# Fitting a minibinder to a bacterial DNA repair methyltransferase

The surface covered by the binder centred on a single helix of the target, with small and nonpolar side chains along its middle, polar ones toward its ends, and loops and other helices on either side. The target was a bacterial methylated-DNA--[protein]-cysteine S-methyltransferase, and the binder was a helical protein of 82 residues. Nothing here was measured: the structures were computed, and every statement about binding was inferred from them.

Target sequence: MLLTVSTLPSPVGPLALACDAEGRLRGVSFGEGLAKVMRREYPDVALVDGETPEAMRVRLDAYFAGDQAALGCIPWSLDGAVAADGFQARVWRGLADIPAGLTISYGEMARRAGEPGAAQAAGVALNRNPIAVVLPCHRVVGADGAMVGFGGGLERKTWLLRHEGALLL

Starting binder: SRRLEAIIESLSDEQFAELERLMDNFFHLWNNPAEFFSEELDDAYDEILAFMRRFGVEEEEFLPRFDSFVRAFLRTRRRRHQ

Structure prediction before any mutation:
């Protein structure tokens, strides 16, 4: 599979993006590490530098400008990923069901993914989310609102939650 | 889950001490989040998984049962410290 890698400026720093030939998002990372994640899930992937697709840039820019619904318009795929048929992908796909402005607990995410009682397992899976921001792992928090694990760091997670109105600090 | 528990119970004292150090590092990170999705937490989990792979355990079995593995580990540790 061939993925085009590009970088998009954002209020939370540069986003590294991986897009497939169908214009679907396969990866988002905060800076470095995108290639490691793409090779973990797609061992035979070819990564080439290119431009961010215009539709992708417009929708991400709109999200960061305050259009919360714009994330849901971004096409993404986990098809053919190593984890695609397992617990991790059930967690990742479930992220799309959490609206901006809301959060759920790790325990609730584990329950939705078919493994009630597996809060720590859900946390590990979320830490491995291949498509940060667009699959909104920042919307999963500890049962009392405690912050645990986010590949972009707590500062980025806090910014995204405030941006979405889920965190009123 | 019985398979993972049986593995824990079968460990030598040296193997159990190795697992104990790995689990304690994971517990520390999980219970004291300086970063929400830190590379250190991912690395800590990966070390535990690498330990379990020595016994033929694959990630697709291990990850969804990780919380029950934690409980089995804690039970076995209590028994060994008696």
């Amino acid at each position: 599979m061939l993925l085009t890698v590009s970088t998009l400026p954002s209020p939370v720093g540069p986003l590294a993006l991986a897009c497939d030939a169908e214009g679907r998002l396969r990866g988002v990372s905060f800076g470095e590490g995108l290639a490691k994640v793409m090779r973990r899930e797609y061992p035979d992937v070819a990564l080439v530098d290119g431009e961010t697709p215009e539709a992708m840039r417009v929708r991400l820019d709109a999200y960061f400008a305050g259009d919360q619904a714009a994330l849901g318009c971004i096409p993404w795929s986990l098809d053919g990923a190593v984890a695609a048929d397992g617990f991790q992908a059930r967690v990742w796909r479930g992220l799309a069901d959490i609206p901006a402005g809301l959060t759920i607990s790790y325990g609730e995410m584990a329950r939705r993914a078919g493994e009630p009682g597996a809060a720590q397992a859900a946390g590990v899976a979320l830490n491995r989310n291949p498509i940060a921001v667009v699959l909104p792992c920042h919307r999963v928090v500890g049962a009392d609102g405690a912050m645990v694990g986010f590949g972009g760091g707590l500062e980025r997670k806090t910014w995204l939650l405030r941006h979405e109105g889920a965190l009123l600090l | 889950s019985r398979r993972l528990e049986a593995i824990i119970e079968s460990l030598s004292d040296e193997q159990f001490a190795e697992l104990e150090r790995l689990m304690d590092n994971f517990f520390h990170l999980w219970n004291n989040p300086a970063e929400f999705f830190s590379e250190e937490l991912d690395d800590a989990y990966d070390e535990i998984l690498a330990f379990m792979r020595r016994f033929g355990v694959e990630e697709e079995e291990f990850l969804p049962r990780f919380d029950s593995f934690v409980r089995a580990f804690l039970r076995t540790r209590r028994r060994r410290h008696q």

In the starting model, the binder's Phe26, Tyr45 and Leu63 gathered around the target's Val124, while its Trp30, Phe66 and Asp67 met the target's Gln120. The binder's Asp42, Asp46 and Glu59 formed salt bridges with the target's Arg128. A binder loop carrying Pro33, Phe36 and Phe37 lay to one side, near target residues 148 to 151. Each variant was built from the best design so far, called the current lead, and compared with it.

## The Arg128 and Gln120 sides of the site

Changing aspartate 42 to tyrosine, in the binder's third helix, moved predicted binding downward. The aspartate had rested against the target's Arg128 and paired with its positive charge. Tyrosine kept the packing but could not form the salt bridge, and a bulky neutral ring was probably a poor exchange for a compact polar group. The starting design remained the lead.

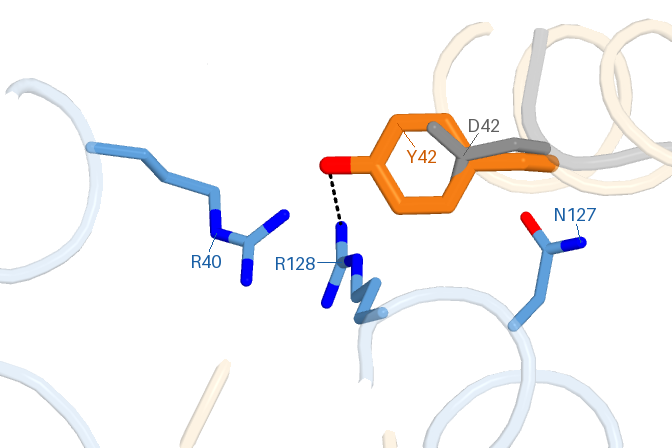
Aspartate 42 to tyrosine beside target Arg40, Asn127 and Arg128, with the old side chain gray, the new one orange and target residues blue. These views use one predicted model apiece and draw its polar contacts as dashes; only those that persist from model to model count as bonds in the text.

Substituting tryptophan 30 to tyrosine, in the second helix, gave no predicted change from the current lead. Tryptophan had covered the target's Gln120 and Gly123, whereas the smaller ring reached only Gln120. Meanwhile the binder's Phe66 gained contact with the target's Ala121 and Val124, which may have offset the loss. Tryptophan was retained.

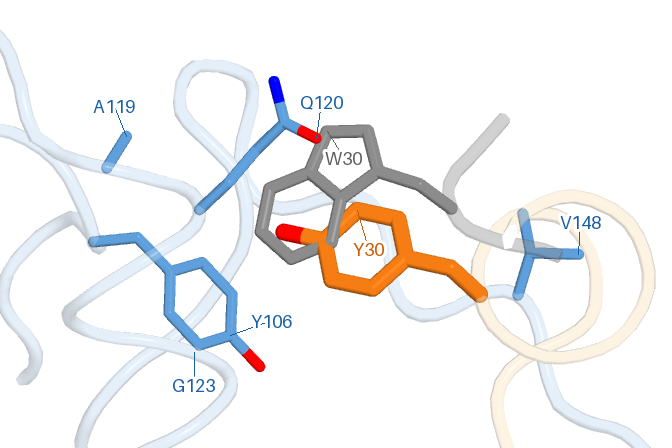
Tryptophan 30 to tyrosine, with target Tyr106, Ala119, Gln120, Gly123 and Val148.

With glutamate 60 changed to lysine, in the fourth helix, modelled binding was essentially unaffected. Neither side chain touched the target steadily, which probably explained why reversing the charge mattered so little. The binder's loop did rearrange, its Phe37 leaving the target's Cys137 for Tyr106 and Gly123, but to no net benefit. The substitution was not kept.

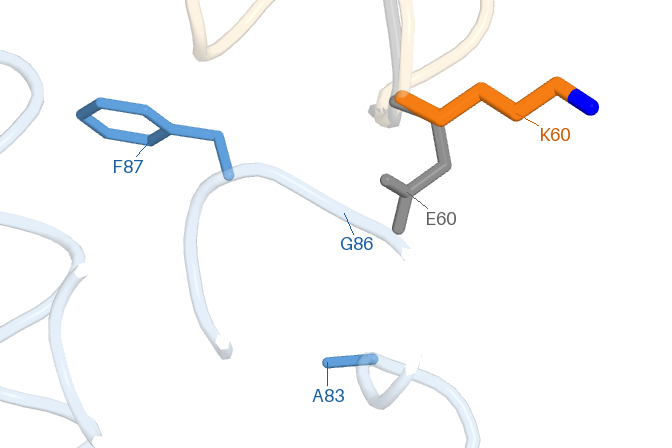
Glutamate 60 to lysine, with target Ala83, Gly86 and Phe87.

## The aromatic loop and neighbouring helices

The substitution of phenylalanine 36 to histidine in the binder's loop moved predicted binding in neither direction. Phenylalanine had lain against the target's Gly149 and Lys157; the more polar histidine found no steady partner. The binder's Phe37 also left the target's Cys137, while its Ser38 settled against the target's Gly151. These peripheral contacts seemed to contribute little, and the lead stayed as it was.

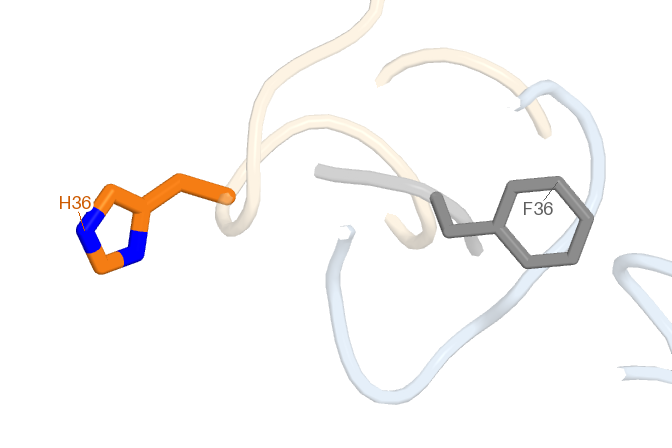
Phenylalanine 36 to histidine, with the old binder laid onto the new pose and no target residue close enough to draw.

A variant combining aspartate 46 to leucine and valine 70 to isoleucine was predicted to be about level with the current lead. Leucine, in the third helix, gave up the salt bridge to the target's Arg128 and only grazed that residue. Isoleucine, in the fifth helix, turned a marginal contact with the target's Gln120 into steady packing. A loss and a gain may have cancelled, or both may have been small, but the pair could not distinguish these possibilities. Neither was carried forward.

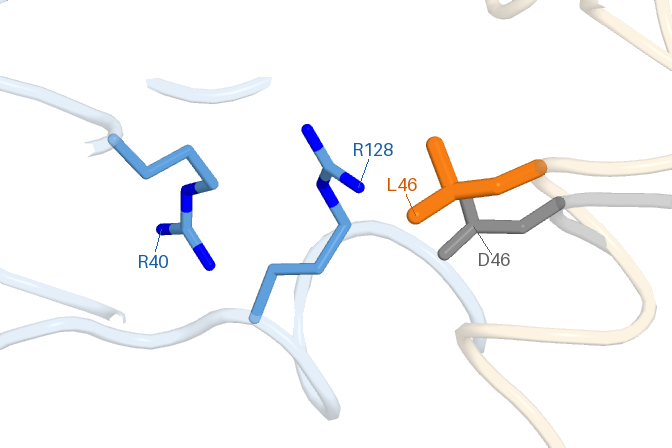
Aspartate 46 to leucine, with target Arg40 and Arg128.

After the change of phenylalanine 37 to serine, expected binding was much the same. The phenylalanine had packed against the target's Cys137 and Gly151, and its backbone had hydrogen-bonded to the backbone of the target's Phe150 and Gly151. Serine held none of these contacts, although its neighbour Ser38 moved against Gly151. Either loop phenylalanine could thus be replaced singly, suggesting that the complex was anchored elsewhere. The variant was set aside.

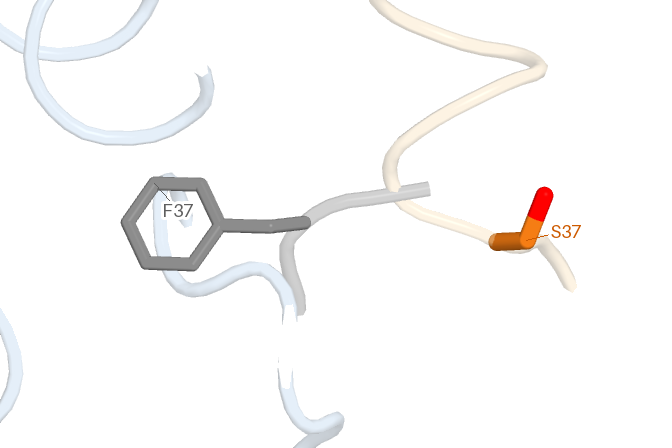
Phenylalanine 37 to serine, with the old binder laid onto the new pose and no target residue near enough to show.

## Around the target's Asn127 and Arg128

Changing glutamate 59 to aspartate, in the fourth helix, sent predicted binding upward. Both acids formed a salt bridge with the target's Arg128, but aspartate is shorter by a methylene group and has less freedom to lose on pairing. It may also have let the surfaces seat differently, since the binder's Phe26 gained contact with the target's Gln120 while its Phe37 left the target's Cys137. This variant became the current lead.

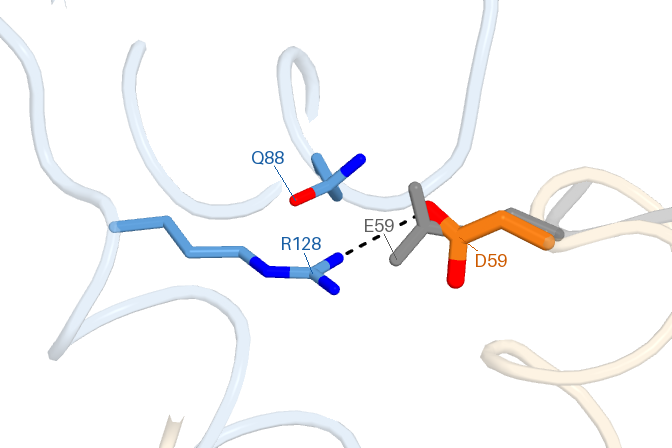
Glutamate 59 to aspartate, with target Gln88 and Arg128.

Aspartate 42 to serine produced no appreciable predicted change from the new lead. In that lead, Asp42 no longer formed its salt bridge and only brushed the target's Val124, Asn127 and Arg128. Serine packed against and hydrogen-bonded to Arg128, and its backbone bonded to Asn127. The binder's Glu39 and Asp43 also paired with the target's Lys36. Against these gains, the binder's Phe26, Pro33 and Tyr45 lost contact with the target's Gln120, Val148 and Arg128, respectively. The apparent trade left the lead unchanged.

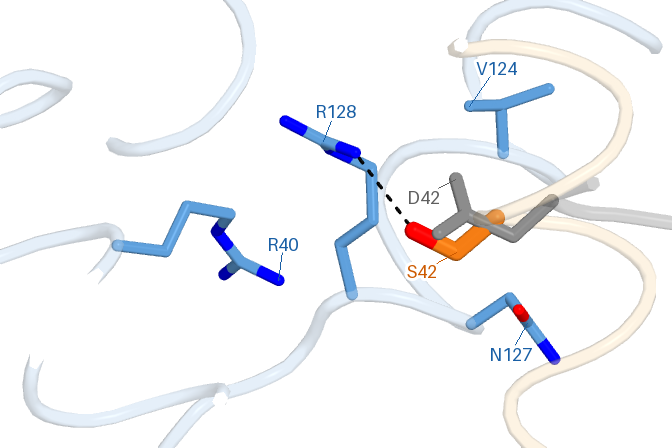
Aspartate 42 to serine, with target Arg40, Val124, Asn127 and Arg128.

When isoleucine 8 to valine was combined with aspartate 42 to serine, modelled binding was better. Serine again replaced a loosely engaged aspartate, this time hydrogen-bonding to the target's Asn127 through both backbone and side chain and packing against Asn127 and Arg128. The binder's Asp43 paired with the target's Lys36, while its Trp30 lost contact with the target's Gly123.

Position 8, in the first helix, made no steady target contact with either side chain. Because serine alone had been neutral, valine may have helped indirectly, but it was never tested alone and the contacts did not reveal how. Both substitutions entered the current lead.

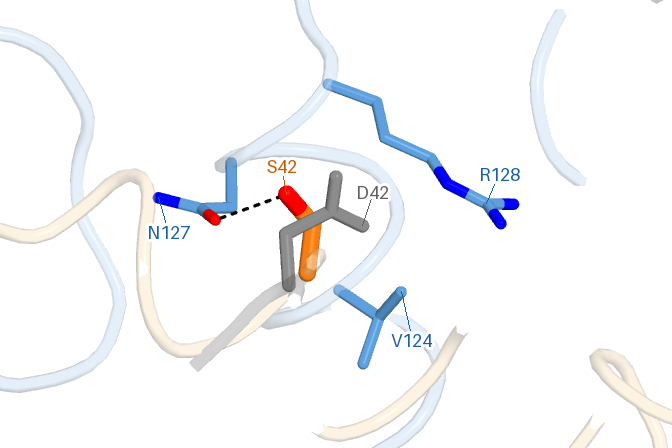
Aspartate 42 to serine in the variant also carrying valine 8, with target Val124, Asn127 and Arg128.

Changing aspartate 43 to proline, early in the third helix, left predicted binding about where it was. The salt bridge to the target's Lys36 disappeared, and proline only skimmed the target's Asn127, against which the binder's Leu41 now packed. Proline is often tolerated near the start of a helix, and the lost bridge was probably of modest value. Aspartate stayed.

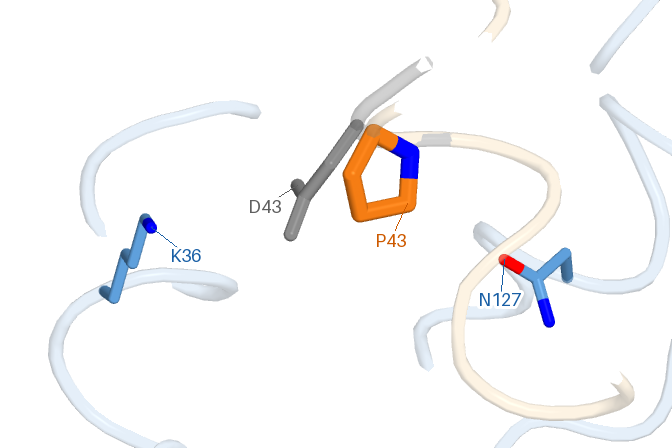
Aspartate 43 to proline, with target Lys36 and Asn127.

## The second helix and the loop beyond it

Phenylalanine 27 to isoleucine together with tryptophan 30 to proline caused a large predicted regression from the current lead. Phe27 had only grazed the target's Gln120, but Trp30 had by then spread across the target's Tyr106, Ala119 and Gln120. Neither replacement made steady contact, and the binder shifted on the target. Its Phe26 left the target's Val124, its Ser42 lost the backbone bond to the target's Asn127, and its Asp43 parted from the target's Lys36. Proline was the likelier cause, since it removed a broad ring and lacks the amide hydrogen that a helix needs, but the effects were not separated. Both were discarded.

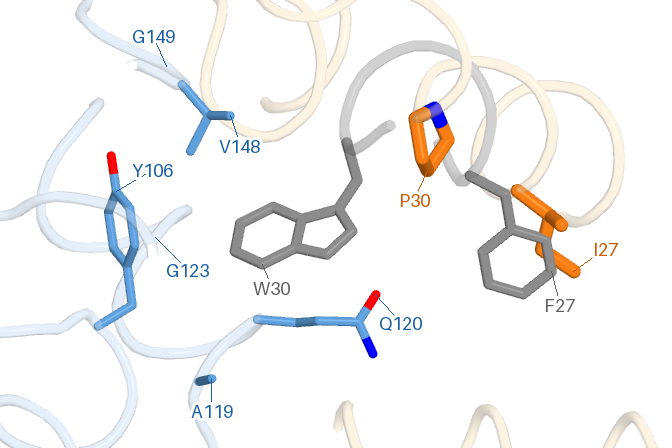
Tryptophan 30 to proline and phenylalanine 27 to isoleucine, with target Tyr106, Ala119, Gln120, Gly123, Val148 and Gly149.

With serine 38 changed to isoleucine and leucine 41 to tyrosine, expected binding was worse. Isoleucine preserved the loop's backbone bond to the target's Asn127, but lost serine's packing and hydrogen bond at the target's Gly151. Tyrosine, in the third helix, kept leucine's contact with the target's Gly123, reached Val124 and bonded to the backbone of Gln120. The binder's Trp30, however, lost the target's Tyr106. The larger side chains may have crowded this region, though neither could be blamed individually, and neither was kept.

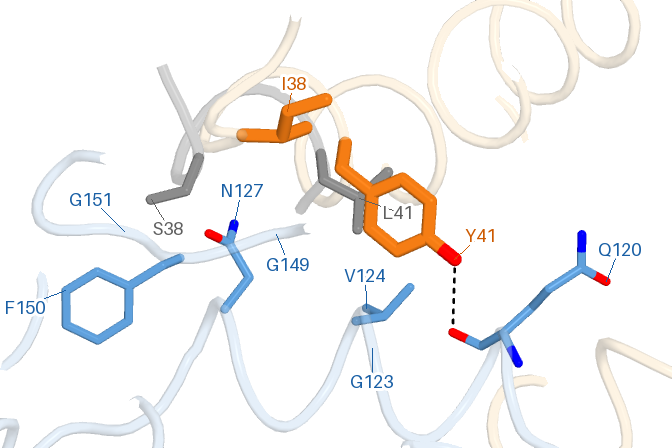
Leucine 41 to tyrosine and serine 38 to isoleucine, with target Gln120, Gly123, Val124, Asn127, Gly149, Phe150 and Gly151.

Changing alanine 34 to tyrosine, in the loop, drove predicted binding sharply downward. Alanine had only just reached the target's Leu154, and tyrosine merely brushed Leu154 and Glu155. Elsewhere, the binder's Phe26 left the target's Gln120, and its Ser42 exchanged packing and a side-chain bond at the target's Asn127 for a bond to Arg128. The binder's Trp30 and Leu41 gained contact with the target's Gly123 and Asn127, respectively. The ring may have disturbed the loop, but these mixed changes did not fully explain so large a drop. Alanine was retained.

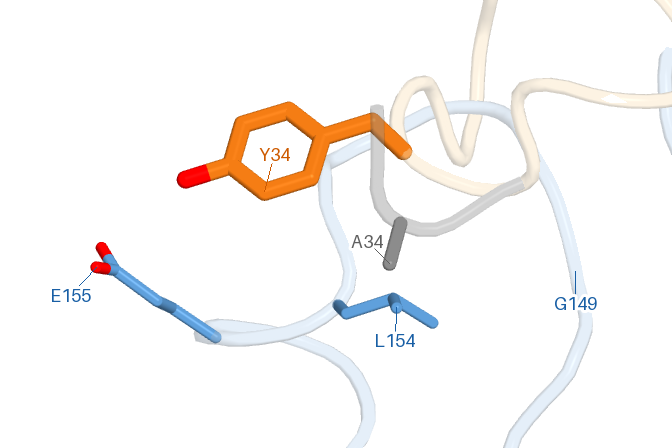
Alanine 34 to tyrosine, with target Gly149, Leu154 and Glu155.

Tryptophan 30 to tyrosine, tried again in this background, was a predicted regression from the current lead. Tyrosine touched the target's Gln120 and Gly123 but missed Tyr106 and Ala119. The binder's Phe26 again left the target's Gln120, and its Ser42 loosened from the target's Asn127, although its Phe36 and Leu41 gained contact there. The same substitution had been neutral in the starting design, where tryptophan did not yet reach Tyr106 or Ala119, so there was probably now more to lose. The lead kept its tryptophan.

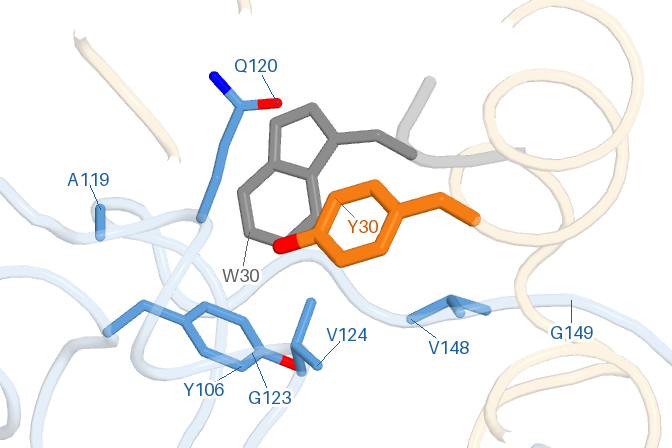
Tryptophan 30 to tyrosine, with target Tyr106, Ala119, Gln120, Gly123, Val124, Val148 and Gly149.

## The polar rim of the third and fourth helices

With glutamate 39 changed to serine, modelled binding was better. Both side chains made only glancing contact with the target's Asn127, and no other contacts changed, so the interface offered no direct explanation. Serine often suits the beginning of a helix and may have steadied the binder's third helix. The variant became the current lead.

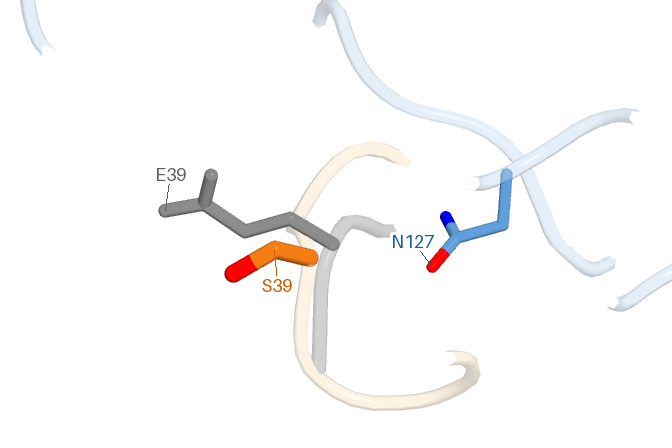
Glutamate 39 to serine, with target Asn127.

Changing aspartate 59 to asparagine turned predicted binding downward. Asparagine is nearly the same size but uncharged. It lost the salt bridge to the target's Arg128 and only grazed the target's Gln88, while the binder's Tyr45 also came away from Arg128. Taken with the glutamate comparison, this suggested that position 59 benefited from both a negative charge and a short reach. Aspartate was kept.

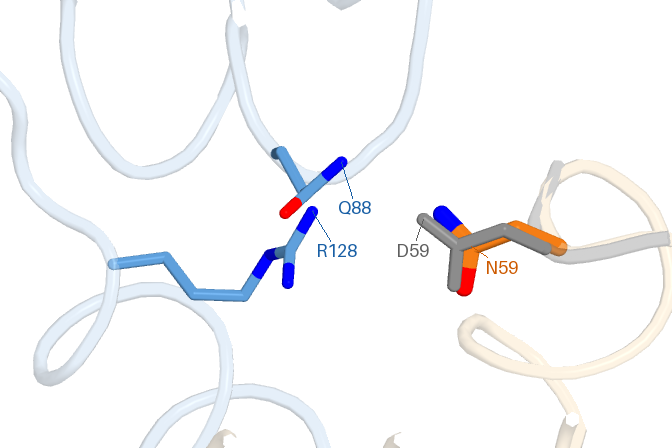
Aspartate 59 to asparagine, with target Gln88 and Arg128.

## The interface as a whole

The best design carried isoleucine 8 to valine, glutamate 39 to serine, aspartate 42 to serine and glutamate 59 to aspartate. Its interface was modelled with confidence, and it was predicted to bind far better than the starting design, although every retained substitution made a side chain smaller.

Final binder: SRRLEAIVESLSDEQFAELERLMDNFFHLWNNPAEFFSSELSDAYDEILAFMRRFGVEDEEFLPRFDSFVRAFLRTRRRRHQ

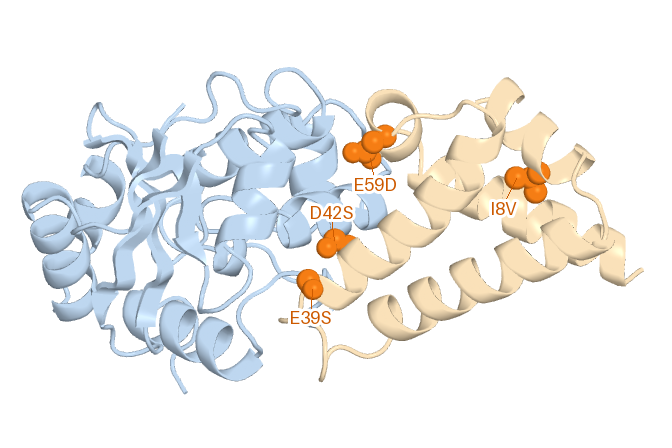
The whole final complex, with the target pale blue, the binder pale orange and side chains that differ from the start as orange spheres.

The predictions favored a binder that covered the target's helix from Ala119 to Arg128, with tryptophan at binder position 30 spanning the target's Tyr106, Ala119, Gln120 and Gly123. The binder's Phe26, Tyr45 and Leu63 surrounded the target's Val124, and its Asp67 bonded to the target backbone from Ala119 to Ala121, although these positions were never varied. At the polar end, the models preferred a short acid at binder position 59 facing the target's Arg128, accompanied by Asp46. They also favored serine at binder position 39 and, alongside valine 8, serine at 42 bonding to the target's Asn127.

Binder positions 36, 37, 43 and 60 tolerated the replacements tried. The changes to avoid, by these predictions, were removing the charge at 59, placing tyrosine at 34 or 42, enlarging 38 and 41 together, and giving up a well-seated tryptophan at 30, especially for proline paired with isoleucine at 27.